Interviewer: The target is an HTH LytTR-type domain-containing protein from Bacillota: MLKLSSILYFVYCDEKVKVVVEDDLEYDVKHSLHFWESKLLSLNFFRCHKGYIVNLEKVNEIVPSFNSTAFLVLEKHKDTVPVGRKYIKAFKEIVNW

The starting minibinder has 81 residues: MPENPTLKEAEELSKDIMKMLEEEFKNIGKRKSPPAQRRLEPVKKEYLEDAQETLDEMKEKFKKTGDGKELARLLRETFFQ

In silico complex, binder last:
């Protein structure tokens, strides 16, 4: 069983959802981002873009971008995850940014 | 940037802003994890396309109102915070 604390983010690409974990490992999963968003709602995961769900506990830096967007730099792995324009207001509220 | 641009200046500003955003996004892609970096490219394209659409809407409003000070204000608030 995959530990929640090892998960960095979920991403939709190549017609599937992938879960990205520590040490540059990733796995294909069968459920949609919508399913995962609902399942992880109370566990500090956030739908930050139409194609991404991020583990907020892994966010190291918030890099503001133009046009009401942002990018998140994650701990240790330096992966970058987007915060989309439609998600930026909710994101700011949940992280007190 | 001009405080009250003409239409020609507005079009040149729009091109300059898009070039600036493209250059800034080059730096946003320079992270460890090549698969994550590659997956970010469509998002960067999405954001650049959204910026161009926003600029086009501002130019159309400017063409209708002639209000260059308002155009300059919107550009600063949207692209230069």
């Amino acid at each position: 069983m995959l530990k929640l604390s090892s998960i960095l983010y979920f991403v939709y690409c190549d017609e599937k959802v992938k879960v990205v974990v520590e040490d540059d490992l990733e796995y294909d999963v069968k459920h949609s981002l919508h399913f995962w968003e609902s399942k992880l709602l109370s566990l500090n995961f956030f739908r930050c873009h139409k194609g991404y769900i991020v583990n907020l506990e892994k966010v190291n830096e918030i890099v503001p971008s133009f046009n009401s967007t942002a990018f998140l730099v994650l701990e240790k792995h330096k992966d970058t995850v987007p915060v989309g324009r439609k998600y930026i207001k909710a994101f700011k509220e949940i992280v007190n940014w | 940037m001009p405080e009250n641009p003409t239409l020609k200046e507005a079009e040149e500003l729009s091109k300059d802003i898009m070039k600036m955003l493209e250059e800034e996004f080059k730096n946003i892609g320079k992270r460890k994890s090549p698969p994550a970096q590659r997956r970010l490219e469509p998002v960067k394209k999405e954001y650049l396309e959204d910026a161009q659409e926003t600029l086009d809407e501002m130019k159309e409003k400017f063409k209708k109102t002639g209000d260059g000070k308002e155009l300059a204000r919107l550009l600063r608030e949207t692209f230069f915070q």

Where do they meet?

Designer: The binder's second helix lies across the target's strands, with L40 and V43 against target P82. Its first and third helices reach target F66, and a loop runs beside target K78 and T80. All structures and binding effects here are predictions, not measurements.

Interviewer: Take the binder substitutions in turn, each against the best design so far, the parent sequence. What about F79V, where phenylalanine rests on target F66?

Designer: The prediction is about the same, so the parent stays. Valine still contacts F66, suggesting that a smaller hydrophobic group suffices.

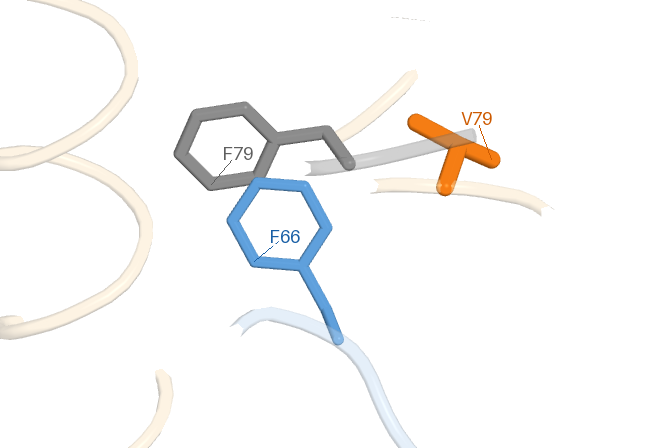
F79V beside target F66, with the old side chain gray, the new one orange and target residues blue. Throughout, dashed lines are the polar contacts of just the one model drawn; a bond that most other predictions lack is treated as absent in the text.

Interviewer: In M20R+R39V, M20 has no steady contact, while R39 touches target V11 and C13, hydrogen-bonds to Y9 and forms a salt bridge with E26.

Designer: The predicted effect is negative, and no reliable pose emerges. Losing the arginine's reach and charge is a plausible cause, though neither substitution is isolated.

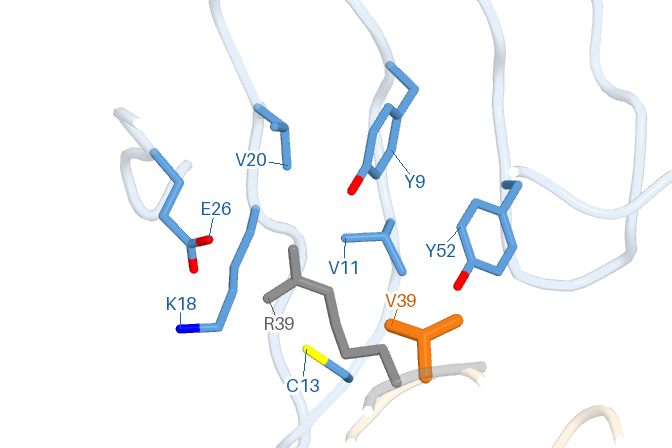
R39V laid onto the parent's pose, near target Y9, V11, C13 and E26.

Interviewer: And E46D+T78E? E46 hydrogen-bonds to target H49, and T78 pairs backbones with target N67.

Designer: The calculation shows little difference. Both bonds persist, while D46 and E78 add salt bridges to target K50 and R85, respectively. Binder L40 loses some packing, which may offset them.

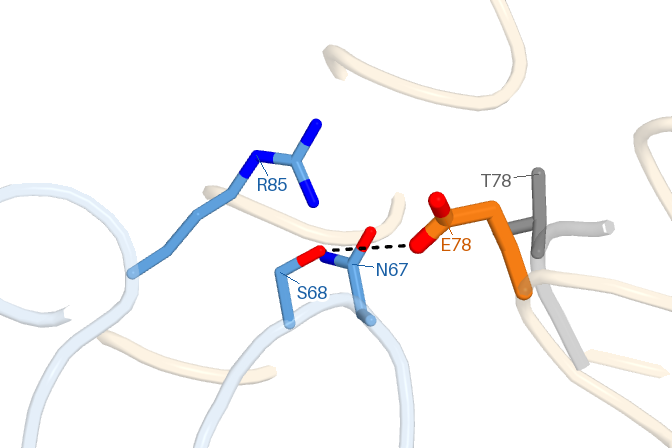
T78E with target N67, S68 and R85.

Interviewer: K32R+L40P changes a lysine with no steady partner and a leucine lying against target F71, T80 and P82.

Designer: This variant is expected to be a weaker binder, and its placement is uncertain. Proline probably distorts the second helix, but the arginine could contribute too.

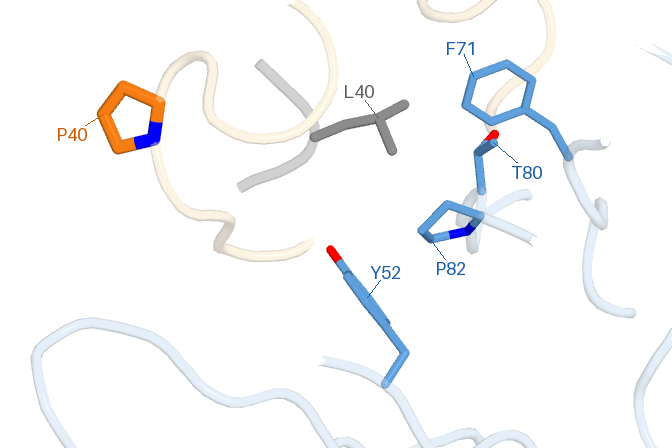
L40P laid onto the parent's pose, near target Y52, F71, T80 and P82.

Interviewer: What does R31M do? The arginine touches target K78 and hydrogen-bonds to T80.

Designer: Predicted binding hardly moves. Methionine only grazes K78, so that hydrogen bond seems dispensable.

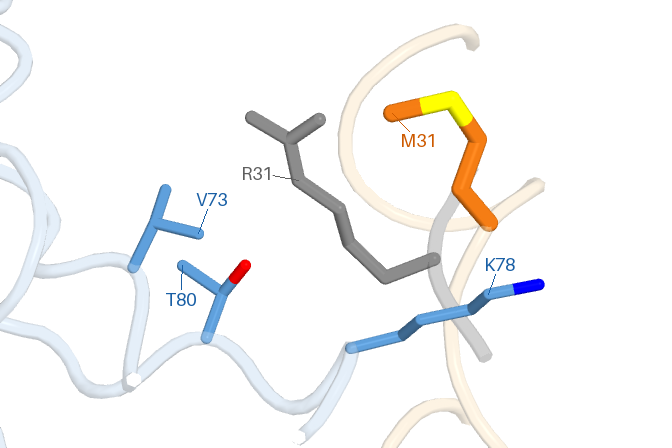
R31M with target V73, K78 and T80.

Interviewer: How about K32E, at that unpartnered loop lysine?

Designer: It is favored by the calculation and becomes the parent sequence. E32 lies against target D79 and hydrogen-bonds to T80, while binder S33 gains a backbone hydrogen bond to D79. Since D79 is also acidic, better seating of the loop is a likelier reason than charge attraction.

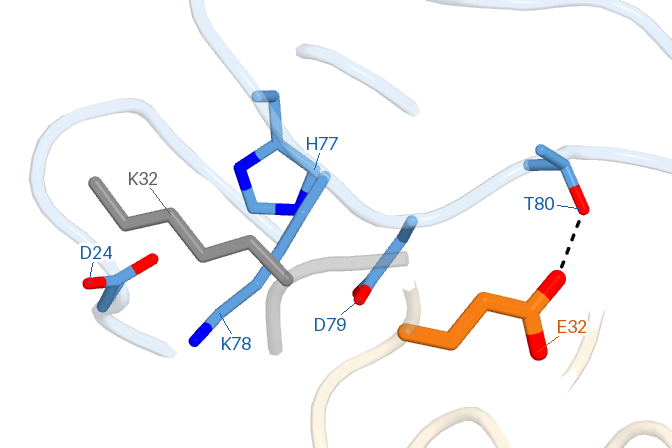
K32E with target K78, D79 and T80.

Interviewer: E46G replaces the glutamate bonded to target H49.

Designer: Here the predicted effect is negative. Glycine makes no lasting contact, and its flexibility may also loosen the helix.

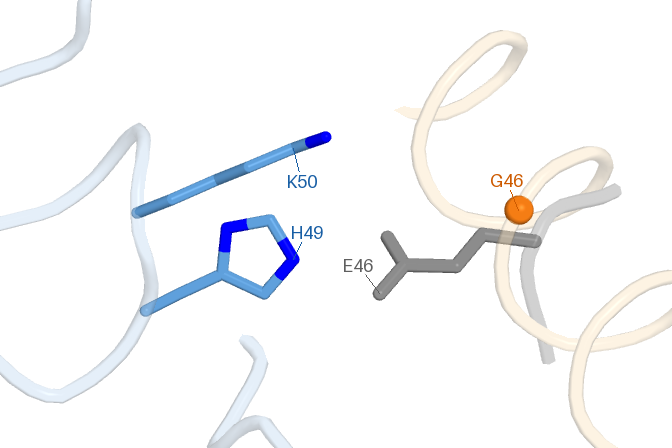
E46G with target H49 and K50.

Interviewer: In E24R+Y47M, E24 brushes target P64 and S65. Y47 contacts target F66, T69, F71 and G84, and hydrogen-bonds to the backbone of V83 and G84.

Designer: The pair is expected to give a much stronger binder, and both are carried forward. M47 keeps the contacts with F66, T69 and F71, while R24 only skims F66. Binder E46 gains a salt bridge to target K50, and binder T54 meets target N67. Flexible methionine may fit this aromatic patch better than a rigid ring, although the credit cannot be divided.

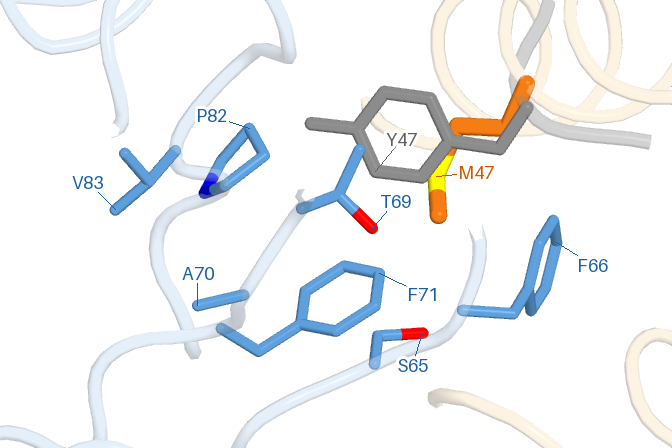
Y47M with target F66, T69, F71 and V83.

Interviewer: And S33H? Serine holds target D79 through backbone and side-chain hydrogen bonds.

Designer: The calculation disfavors it. Histidine touches target D24 and bonds to E26 and D79, but the backbone bond disappears, as does binder A36's contact with D79. The larger ring may displace the loop.

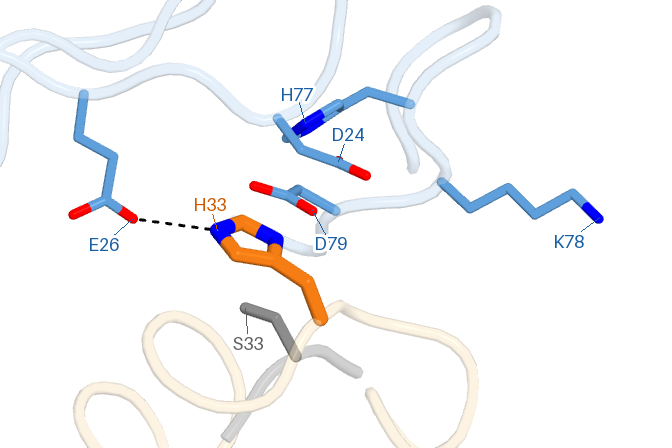
S33H with target D24, E26 and D79.

Interviewer: R31G changes an arginine that now just brushes target K78.

Designer: Weaker binding is expected. The glancing contact remains, but binder D50 and T54 lose their hold on target N67. Because methionine is tolerated here, I suspect glycine leaves the loop too mobile.

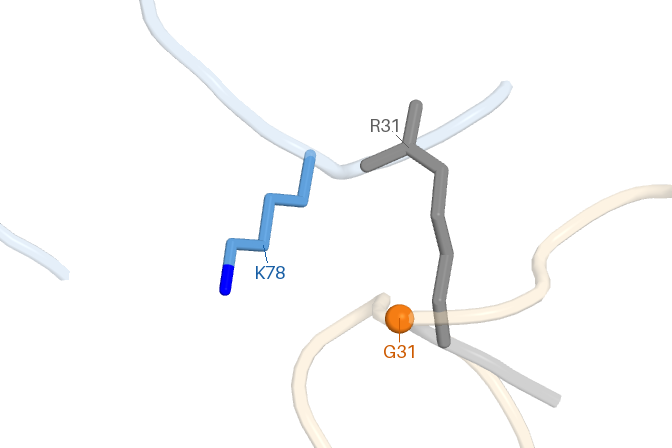
R31G with target K78.

Interviewer: What about F79K, at the phenylalanine against target F66?

Designer: Its predicted effect is negative. Lysine finds no steady partner, and binder V-shaped contact from two helices onto F66 thins, with F25 also letting go. Given valine's result, this position appears to need hydrophobic character.

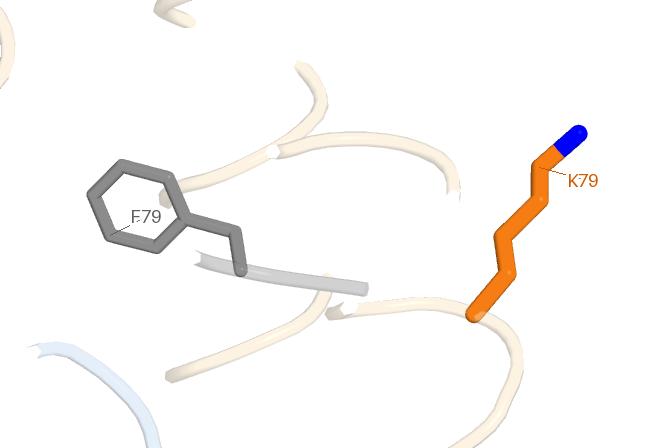
F79K with the parent laid onto the new pose and no target residue close enough to draw.

Interviewer: F25V changes another phenylalanine that touches target F66 in the parent.

Designer: The calculation strongly favors it, making this the new parent sequence. Valine keeps the F66 contact, binder F79 gains target N67, and binder M47 loses target T69. A smaller side chain may relieve crowding, though the contacts alone do not explain so large a gain.

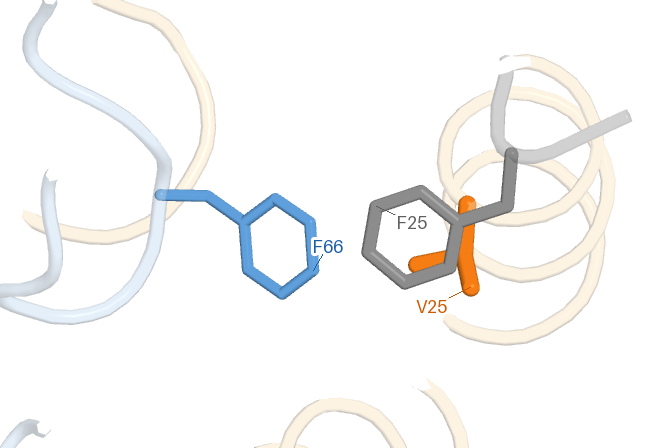
F25V with target F66.

Interviewer: And T54N? Threonine sits against target N67 and hydrogen-bonds to it.

Designer: The predicted effect is neutral, so threonine stays. Asparagine keeps the bond and touches target R85, suggesting that either small polar residue serves.

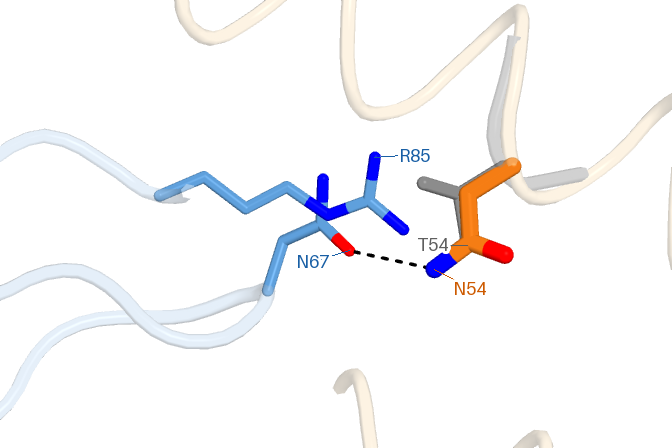
T54N with target N67 and R85.

Interviewer: R24P+R31H replaces arginines that graze target F66 and K78, respectively.

Designer: The calculation has no real preference. P24 has no steady contact and H31 still skims K78, consistent with both positions being peripheral.

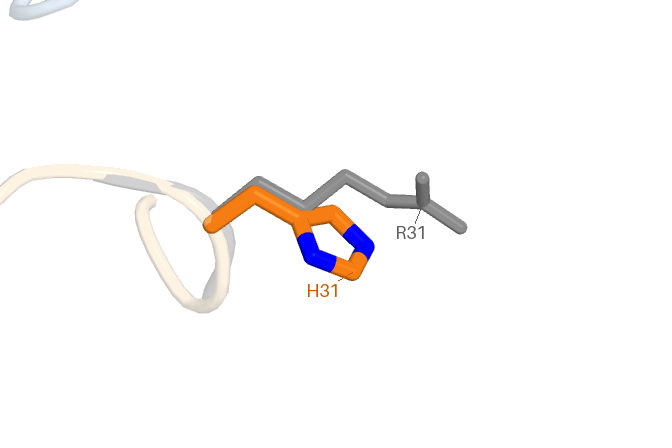
R31H, with no target residue close enough to draw.

Interviewer: E57K reverses a charge in the second helix, where glutamate has no regular target contact.

Designer: Expected binding is essentially unchanged. Lysine finds no partner either, which probably explains the indifference.

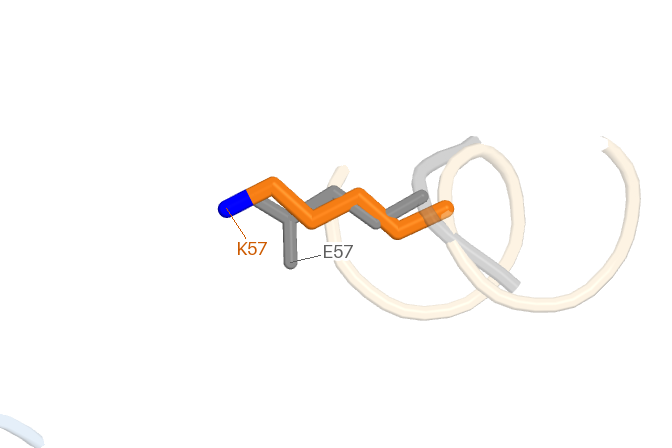
E57K, with no target residue near enough to show.

Interviewer: In R39K+E53Q, E53 has no steady partner. R39 lies on target V11 and C13, near K18, and pairs with E26.

Designer: This variant is strongly disfavored by the calculation. Lysine keeps the packing and salt bridge and adds a backbone hydrogen bond to target Y52, yet binder S33 and A36 lose target D79. Arginine's broader charged group may help position that stretch, but a role for E53Q cannot be excluded.

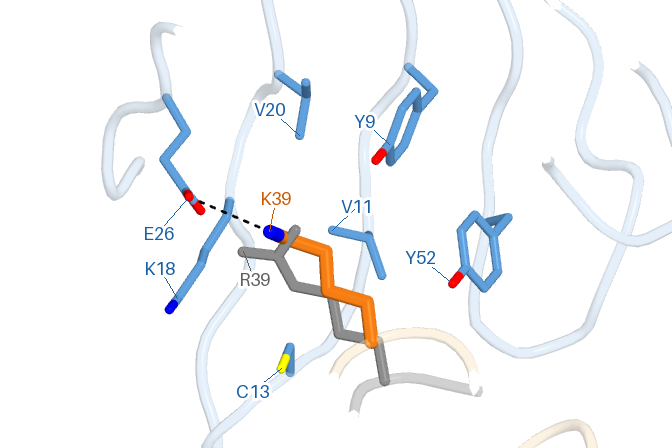
R39K with target V11, C13, E26 and Y52.

Interviewer: What does E32R do? Glutamate touches target D79, despite their like charges, and hydrogen-bonds to T80's backbone and side chain.

Designer: It is expected to give a weaker binder. Arginine still contacts both residues and adds a bond to target K78's backbone, but binder S33 loses its backbone bond to D79. As with lysine, a long basic side chain seems to seat the loop less well.

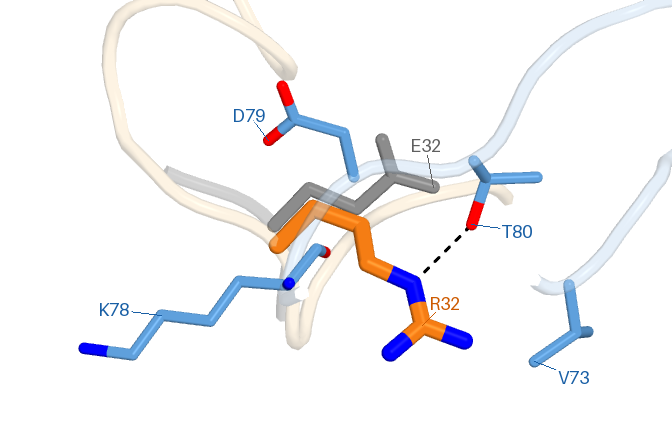
E32R with target K78, D79 and T80.

Interviewer: Which design comes out best overall?

Designer: The one carrying E24R+F25V+K32E+Y47M, which has a confidently modelled interface and is predicted to bind far better than the start: MPENPTLKEAEELSKDIMKMLEERVKNIGKRESPPAQRRLEPVKKEMLEDAQETLDEMKEKFKKTGDGKELARLLRETFFQ

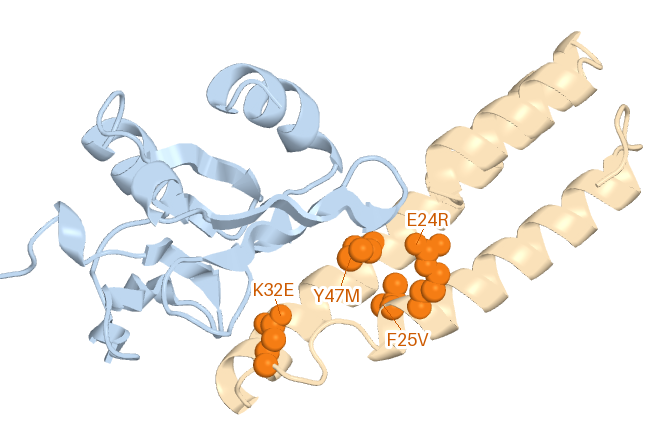
The final complex, with the target pale blue, the binder pale orange and side chains that differ from the start as orange spheres.

Interviewer: So what does this target want from a binder?

Designer: The predictions favor hydrophobic side chains around target F66 and F71, supplied by binder L21, V25, I28, M47 and F79, with L40 and V43 covering target P82. Bulk is not always useful: valine beats phenylalanine at 25, and methionine at 47 belongs to a strongly favored pair.

Around that patch, they favor well-placed polar groups. Binder E32 and S33 hold target D79 and T80, binder R39 pairs with target E26, and an acid at 46 meets target H49 and K50. Target N67 takes hydrogen bonds from a small polar residue at binder position 54 and from the backbone at 50 and 78. Binder positions 24, 31 and 57 allow some variety.

The calculations argue against glycine at 31 or 46, basic residues at 32, histidine at 33 and lysine at 79. Replacing R39 or putting proline at 40 also looks risky, though that evidence comes only from paired substitutions.